# Reshaping a minibinder against a Leptospira YCII-related protein

The target, a YCII-related domain-containing protein from Leptospira: MMKKYLFLSVGFEKPTQEIMQAWGKWFSSIKDRLADSGGHFAIGREVTRKGTIQLPLDLNSITGYIIVNAENMDQAEEIARNCPIITSLKIFEIMSAKG

The starting design, an 88-residue minibinder: SIIYMKKRVLLMYLDKDGNMRTKMFLVDKNATLEEILEIAKKIMGVEDAKVVSIKKEEGFYLVELEDKDGNILPLMVLIEDIKVEEDN

The two are predicted to dock like this:
């Protein structure tokens, strides 16, 4: 049974042809599992009980997302292992819903 | 339900600020690479750019566009034939 996994990319990299090729290879290898090719985030804010904090844009910032289909977390992690990440990739299982 | 064929296109490109973007969209099953690249130029805001390089990789294309100022703009294009199921 397939589940959906949210990948949150952490860190920023300036694209080069070599980086584009690495991403192309990765997307090609997982294309039948892509649910949402995602997007890049601009700067963000965090709303807390005490107020709003502007989030930084640095090597530890969440910079984008992708959603994939996988059978379980171990498979999602395997998919992520070859991703040309900068700092890290956070993986969350999206809770199953009817729609 | 109804099943029909489409092409799913995944683009990876640079926006005006130099940030890497991805865009995924559907086109007609008979769309050509040339037609897809014209859509890509529109998405990238460089409709007047010309294609100066296409390298076919295994499963995707690496494309270079040249804008009116001579800048080289890299673009990755992945095209997949898919079945689309529509419930109605």
């Amino acid at each position: 049974m397939m589940k959906k996994y949210l990948f949150l990319s952490v860190g920023f990299e300036k694209p080069t042809q070599e980086i584009m090729q690495a991403w192309g290879k990765w997307f090609s290898s997982i294309k039948d599992r892509l649910a949402d090719s995602g997007g890049h985030f601009a700067i963000g804010r965090e709303v807390t009980r005490k107020g709003t904090i502007q989030l930084p844009l640095d090597l530890n910032s969440i910079t984008g997302y992708i959603i994939v289909n996988a059978e379980n977390m171990d498979q999602a992690e395997e998919i992520a292992r070859n991703c040309p990440i900068i700092t890290s990739l956070k993986i969350f299982e999206i809770m199953s819903a009817k729609g | 339900s109804i099943i029909y064929m489409k092409k799913r296109v995944l683009l990876m490109y640079l926006d005006k600020d130099g940030n890497m973007r991805t865009k995924m969209f559907l086109v007609d099953k008979n769309a050509t690479l040339e037609e897809i690249l014209e859509i890509a130029k529109k998405i990238m805001g460089v409709e007047d750019a010309k294609v100066v390089s296409i390298k076919k990789e295994e499963g995707f294309y690496l494309v270079e566009l040249e804008d009116k100022d001579g800048n080289i703009l890299p673009l990755m294009v992945l095209i997949e034939d898919i079945k689309v199921e529509e419930d109605n």

The site spans a helical stretch of the target, roughly Gln17 to Asp32, and loop residues on either side, including Pro15 and Ser37 to His40. The binder meets it with several strands and a loop. Every structure and outcome here is a computer prediction, untested by experiment. Each step is compared with the best design so far.

## Around the target's Ser28 and Lys31

The binder's Glu80, on strand 5, rests against the target's Lys31. Does Glu80Ala give the target a stronger predicted partner? No, a roughly equivalent one, so the swap is left behind. Alanine hardly reaches Lys31, suggesting that the glutamate adds little overall.

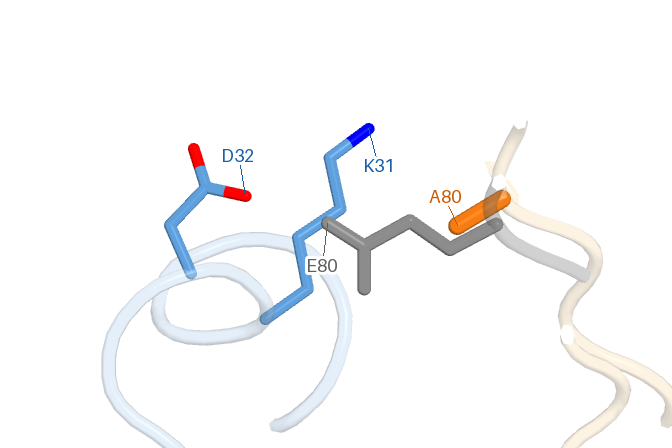
Glu80Ala beside the target's Lys31 and Asp32, with the old side chain gray, the new one orange and target residues blue. In every panel, a dashed line is a polar contact in that particular model; some don't hold up in repeat predictions, and the text doesn't count them.

In the binder's loop, Glu58 makes a backbone hydrogen bond to the target's Ser28, which Gly59 grazes. True or false: does Glu58Ala/Gly59Arg weaken predicted binding? True, and by a lot. No reliable pose emerges. The loop may need glycine's flexibility, but the two swaps cannot be separated here.

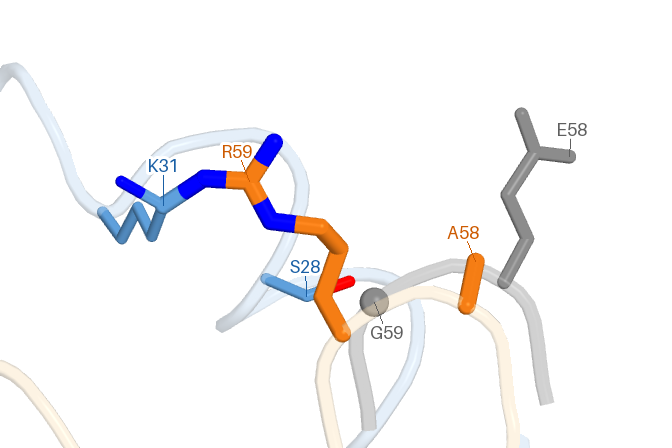
Glu58Ala/Gly59Arg near the target's Ser28 and Lys31.

The binder's Arg8 hydrogen-bonds to the backbone of the target's Lys31, while its Leu62 lies against the target's Met20 and Gln21. Does Arg8Gln/Leu62Ser raise, lower or preserve modelled binding? It lowers it sharply, leaving the binder's placement uncertain. Shortening the arginine or removing the leucine's greasy surface could be responsible.

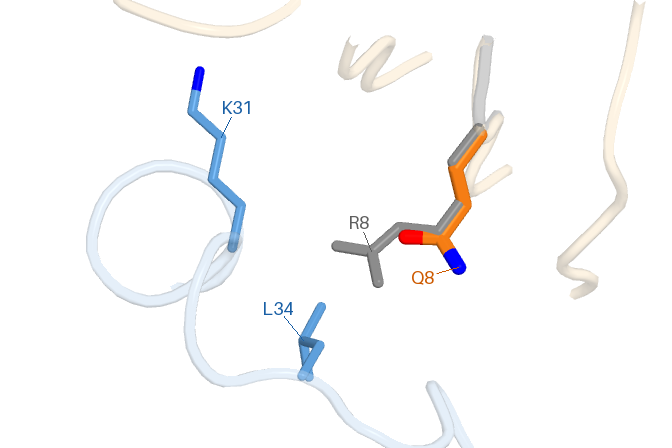
Arg8Gln, overlaid on the earlier design's pose, with the target's Lys31 and Leu34.

## Facing the target's loops

The binder's Leu14, on strand 1, touches the target's Pro15, and its Leu65 has no lasting target contact. With Leu14Tyr/Leu65Phe, is predicted binding increased, decreased or unchanged? Increased, and both swaps carry forward. Tyr14 spans the target's Pro15 and Met20, while Phe65 stays off the target. The wider nonpolar coverage plausibly helps, though this step cannot divide the credit.

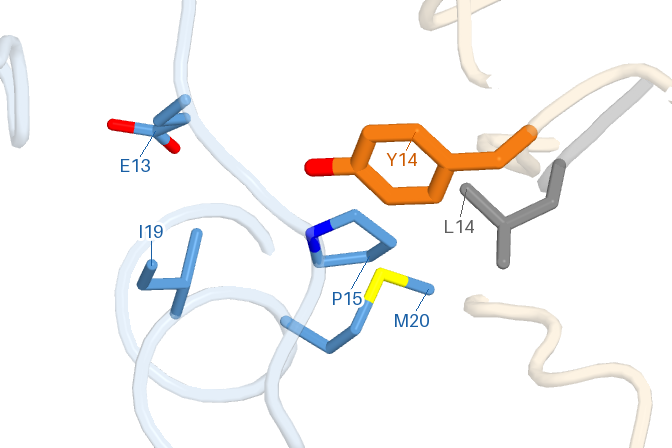
Leu14Tyr with the target's Glu13, Pro15, Ile19 and Met20.

On strand 2, the binder's Thr22 hydrogen-bonds to the target's Ser37 and Gly38. Its Glu64 only brushes the target's Gln17. Does Thr22Val/Glu64Arg retain less predicted affinity? Yes, less. Valine touches the target's Phe27 and Ser37 but has no hydroxyl for those bonds, and Arg64 remains marginal. The lost hydrogen bonds are the likelier cause.

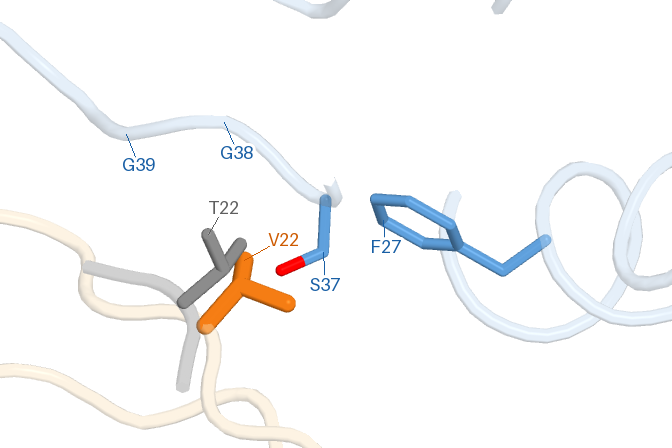
Thr22Val with the target's Phe27, Ser37, Gly38 and Gly39.

The binder's Asn19 sits against the target's His40. Would Asn19Leu make a stronger partner in the prediction? No, a comparable one, and Asn19 stays. Leucine keeps the His40 contact and also reaches the target's Ala42, with no evident benefit.

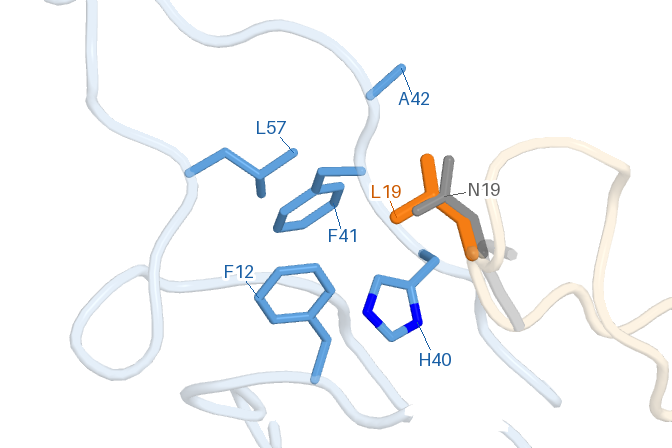
Asn19Leu with the target's Phe12, His40 and Ala42.

## Along the fifth strand

The binder's Ile82 makes no consistent contact with the target. True or false: is Ile82Val expected to bind less well? False, it does about as well, and is not adopted at this step. Valine also stays clear of the target, which probably explains the indifference.

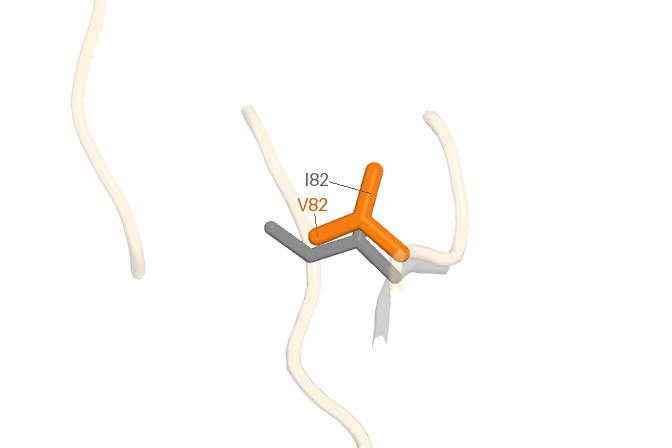
Ile82Val, with no target residue close enough to draw.

The binder's Glu80 touches the target's Lys31 but also lies near the like-charged Asp32, while its Ile82 is away from the interface. Does Glu80Tyr/Ile82Val raise, lower or preserve predicted binding? It raises it, and both swaps are kept.

Tyr80 leans on the target's Lys31 and hydrogen-bonds to its backbone, as the binder's Arg8 stops doing so. Since Ile82Val alone changed little, tyrosine is the probable source of the gain. Alanine also removed the charge without helping, so the ring and hydroxyl seem to matter.

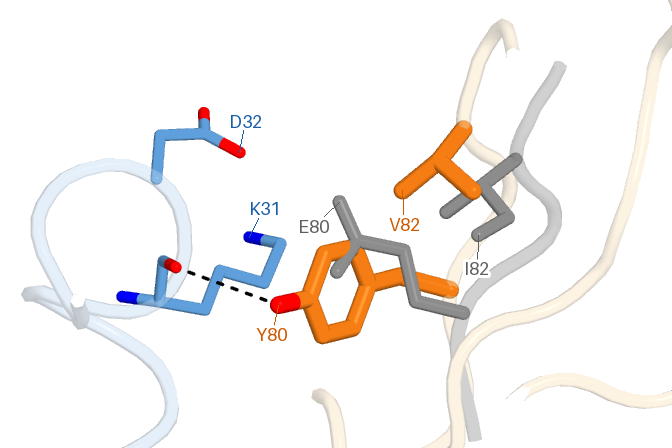
Glu80Tyr/Ile82Val with the target's Lys31 and Asp32.

## Across the target's helical face

The binder's Tyr14 covers the target's Pro15 and Met20, and its Phe60 lies across the target's Gln21, Gly24 and Lys25. Does Tyr14Phe/Phe60Ala leave modelled binding increased, decreased or unchanged? Greatly decreased. Phe14 keeps both contacts and adds the target's Thr16 and Gln17, but Ala60 loses hold of the helix and the pose shifts. That points toward position 60, without clearing the other swap.

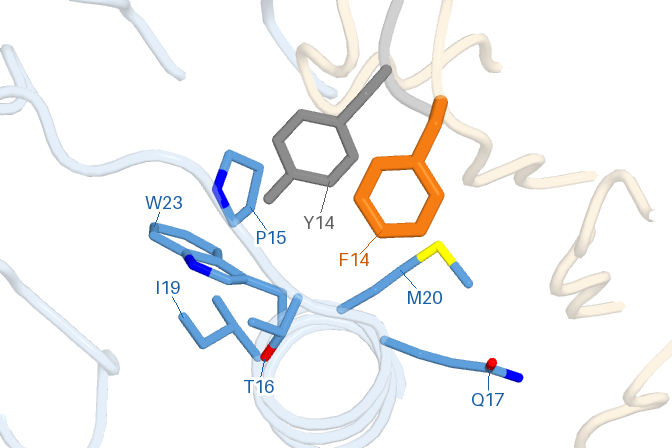
Tyr14Phe with the target's Pro15, Thr16, Gln17 and Met20.

The binder's Met12 reaches the target's Met20, Trp23 and Phe27, beside the patch where Tyr14 meets the target's Pro15 and Met20. Does Met12Leu/Tyr14Leu retain less computed affinity? Yes, it retains less. Leu12 loses the target's Phe27, and Leu14 keeps only Pro15. Backbone hydrogen bonding between the binder's Met20 and the target's His40 also disappears. Both leucines may simply reach too little of this surface.

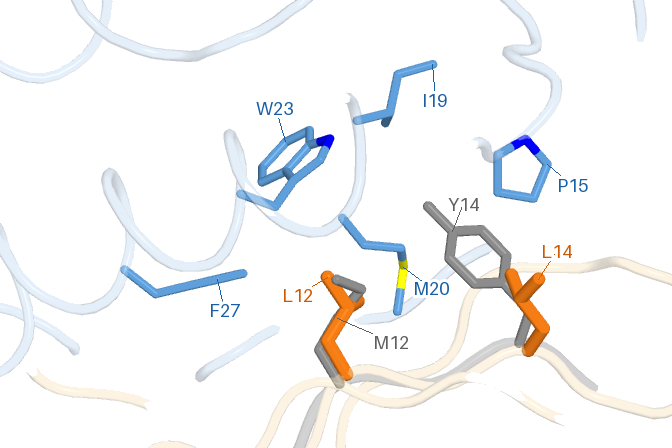
Met12Leu/Tyr14Leu with the target's Pro15, Met20, Trp23 and Phe27.

The binder's Leu10 touches the target's Phe27, and its Phe60 covers the target's Gln21, Gly24 and Lys25. Is Leu10Tyr/Phe60Leu predicted to be a stronger partner? No, a far weaker one, with no dependable pose. Tyrosine may crowd Phe27, or leucine may be a poor substitute for a flat ring over the helix.

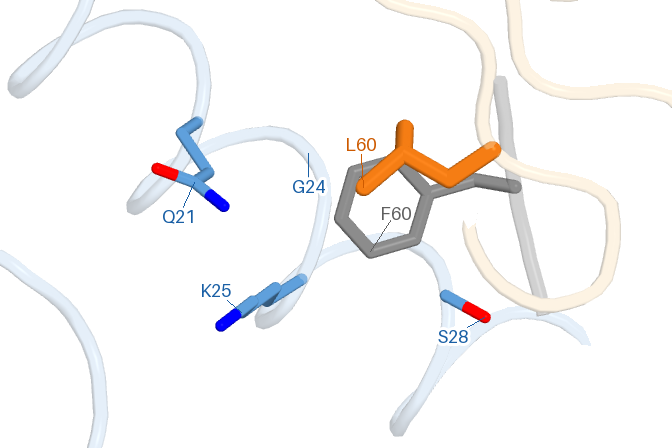
Phe60Leu with the target's Gln21, Gly24, Lys25 and Ser28.

The binder's Tyr13, on strand 1, has no persistent target contact. True or false: does Tyr13Trp weaken predicted binding? False, it improves it, and this becomes the best design so far. Trp13 only skims the target's Met20, which now meets the binder's Pro74 instead of its Leu62. These small changes do not clearly explain the gain.

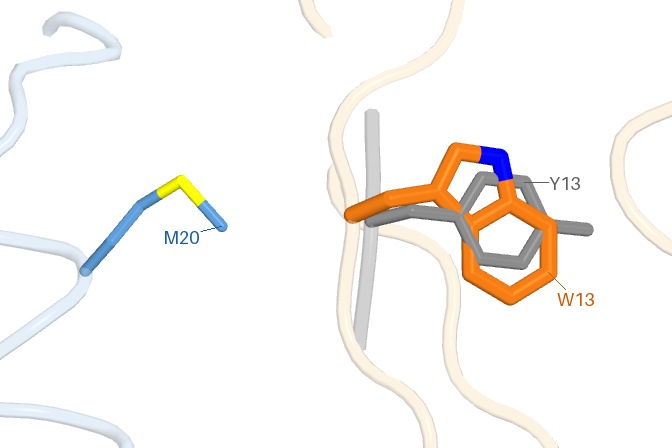
Tyr13Trp with the target's Met20.

The binder's Glu58 now just grazes the target's Ser28, while its Phe60 still spans the target's Gln21, Gly24 and Lys25. Does Glu58Asp/Phe60Gly raise, lower or preserve expected binding? It lowers it severely. Asp58 is as peripheral as before, but Gly60 makes no stable contact, and the binder's Met76 slides from the target's Gly24 and Phe27 to its Met20 and Gln21. The missing ring is again the main suspect.

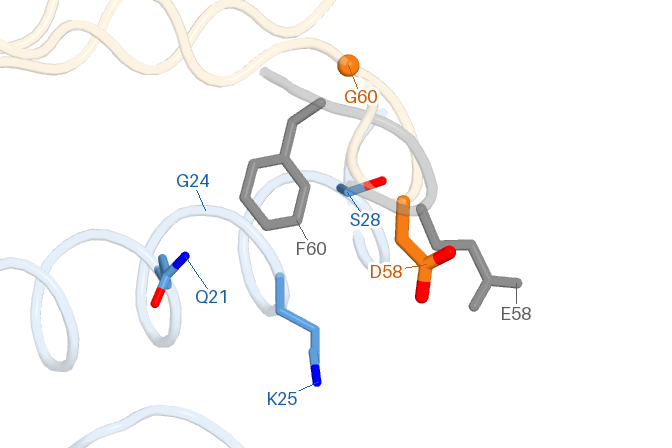
Glu58Asp/Phe60Gly with the target's Gln21, Gly24, Lys25 and Ser28.

## Beside the target's Pro15 and Gln21

By now the binder's Tyr14 hydrogen-bonds to the target's Glu13, besides covering its Pro15 and Met20. With Tyr14Leu alone, is predicted binding increased, decreased or unchanged? Decreased. Leucine keeps only Pro15, and the binder's Asn19 and Met20 lose interactions with the target's His40. This step isolates tyrosine's value, which may include keeping strand 2 seated.

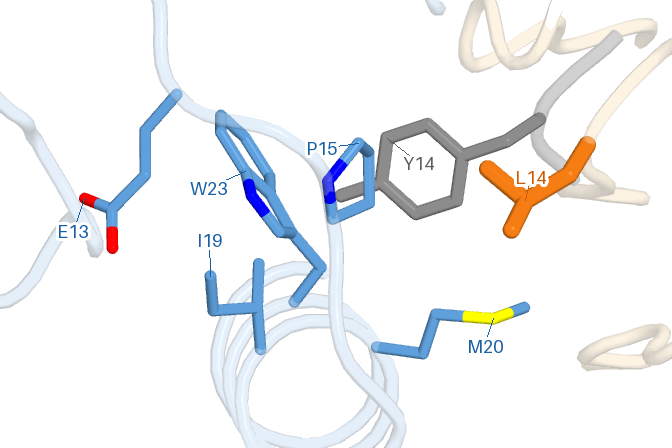
Tyr14Leu with the target's Glu13, Pro15 and Met20.

The binder's Met12 lies on the target's Met20, Trp23 and Phe27, and its Tyr14 on the target's Glu13, Pro15 and Met20. Does Met12Glu/Tyr14Ile retain less modelled affinity? Yes, it falls. Glu12 gains a hydrogen bond to the target's His40 but abandons both aromatic rings, and Ile14 touches only the target's Pro15 and Thr16. A charge probably suits this oily patch poorly, although losing tyrosine could explain the drop by itself.

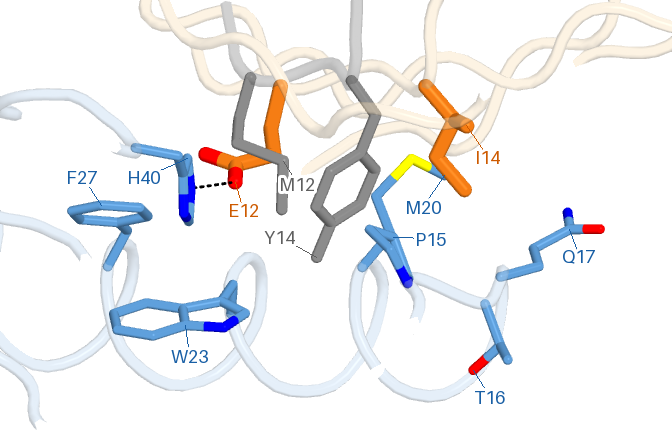
Met12Glu/Tyr14Ile with the target's Pro15, Thr16, Met20, Trp23, Phe27 and His40.

The binder's Glu57 hydrogen-bonds to the target's Gln21. Does Glu57Thr offer a stronger predicted partner? No, much the same, so Glu57 remains. Threonine makes no regular target contact, suggesting that the bond is dispensable, perhaps because water can satisfy both groups equally well.

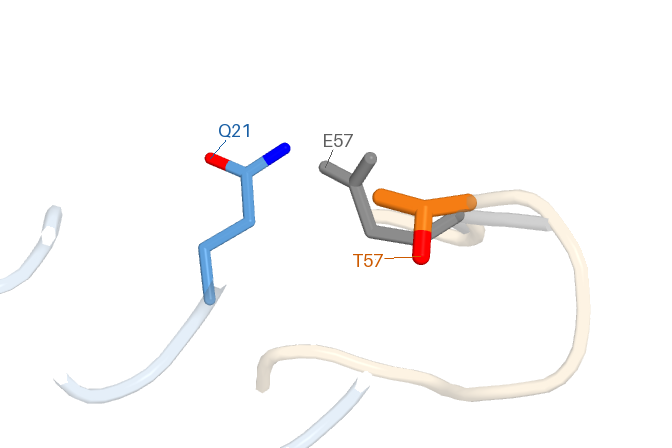
Glu57Thr with the target's Gln21.

Next to that bond between the binder's Glu57 and the target's Gln21, the binder's Glu58 brushes the target's Ser28. True or false: does Glu57Val/Glu58Ala reduce predicted binding? False, it holds about level, and neither swap is retained. Val57 rests against Gln21, and Ala58 still skims Ser28. This tolerance casts suspicion on Gly59Arg in the earlier loop step, though that used a different background.

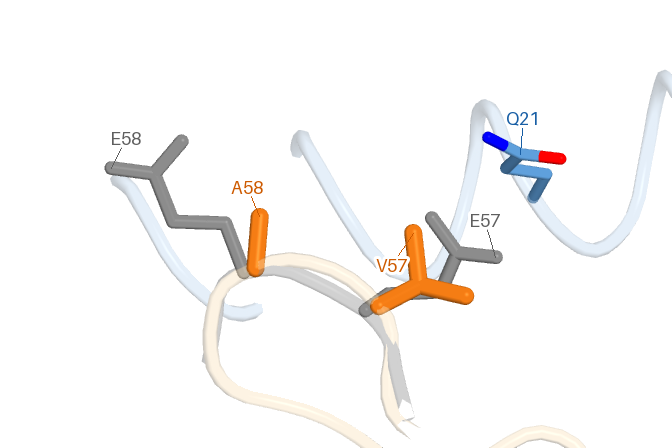
Glu57Val/Glu58Ala with the target's Gln21.

The binder's Met44, in its helix, has no steady partner on the target, while its Tyr14 engages the target's Glu13, Pro15 and Met20. Does Tyr14Leu/Met44Gln raise, lower or preserve computed binding? It lowers it. Gln44 stays off the target. Leu14 reaches both Pro15 and Met20 this time but cannot bond to Glu13, hinting that nonpolar contact alone does not replace tyrosine.

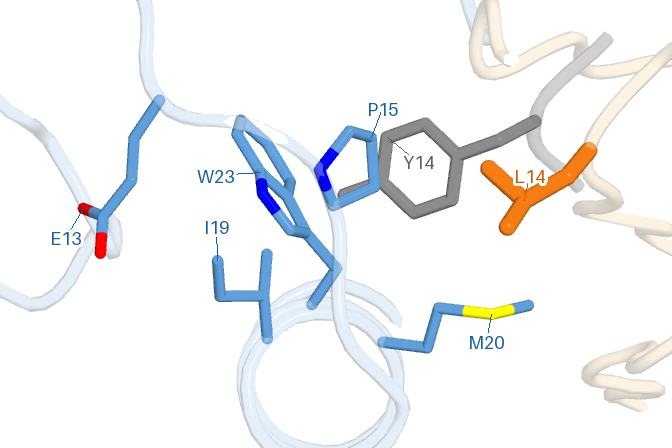
Tyr14Leu with the target's Glu13, Pro15, Ile19, Met20 and Trp23.

## At the target's Leu34 and Ser37

The binder's Met24, on strand 2, nestles against the target's Leu34 and Ser37, and its Leu75 scarcely meets the target's Met20. Under Met24Thr/Leu75Trp, is predicted binding increased, decreased or unchanged? Steeply decreased. Thr24 loses Leu34 and only grazes Ser37, and the binder's Thr22 loses its grip on Ser37 too. Trp75 gains no real contact. Strand 2 may be coming loose, though the bulky tryptophan could also disturb the fold.

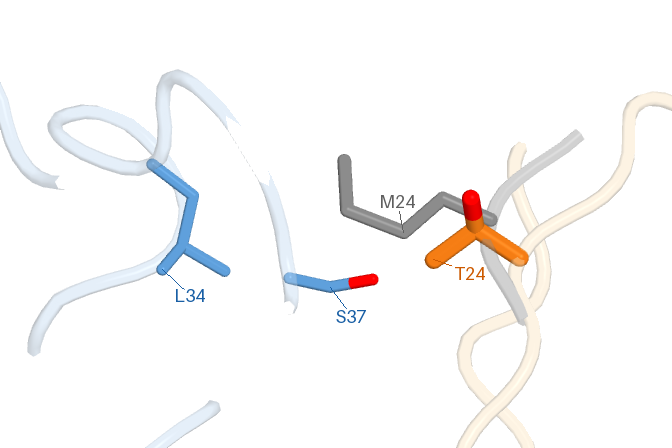
Met24Thr with the target's Leu34 and Ser37.

## What this target wants

The overall best design carries Tyr13Trp/Leu14Tyr/Leu65Phe/Glu80Tyr/Ile82Val. It is predicted to bind far better than the start, with a confidently modelled interface.

Its sequence: SIIYMKKRVLLMWYDKDGNMRTKMFLVDKNATLEEILEIAKKIMGVEDAKVVSIKKEEGFYLVEFEDKDGNILPLMVLIYDVKVEEDN

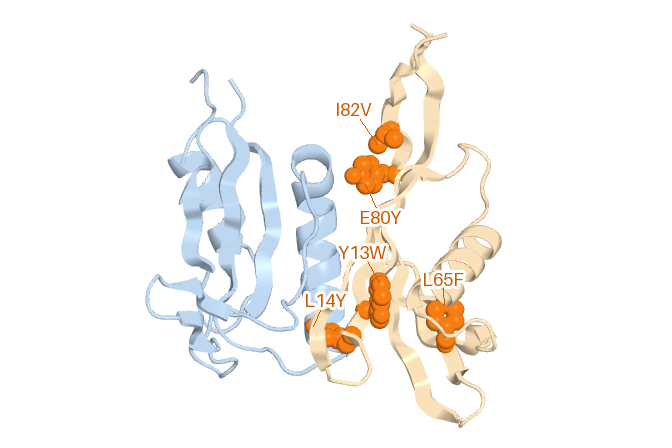
The final complex, with the target pale blue, the binder pale orange and side chains that differ from the start as orange spheres.

The predictions favor a nonpolar center with aromatic residues around it. The binder's Leu10, Met12, Met76 and Leu78 surround the target's Phe27, with Met12 also reaching the target's Met20 and Trp23. Tyrosine at binder position 14 suits the target's Glu13, Pro15 and Met20, and tyrosine at 80 suits its Lys31, each supplying a ring and a hydrogen bond. Tryptophan is favored at binder position 13, for unclear reasons.

The binder's Phe60 appears to anchor it over the target's Gly24, where the lack of a side chain leaves room for a ring. On strand 2, the predictions favor a backbone bond from the binder's Met20 to the target's His40, a hydroxyl at position 22 for the target's Ser37 and Gly38, and a long nonpolar side chain at 24 for its Leu34. The evidence for binder positions 10, 12, 22, 24 and 60 comes only from paired swaps.

Binder positions 19, 57, 58 and 82 tolerate the replacements tried, apart from two pairings at 58 that also altered Gly59 or Phe60. The predictions argue against trading Tyr14 for an aliphatic residue and, more tentatively, against shrinking Phe60 or Met24, putting a charge at 12, removing the hydroxyl at 22, or replacing Gly59 with something bulky.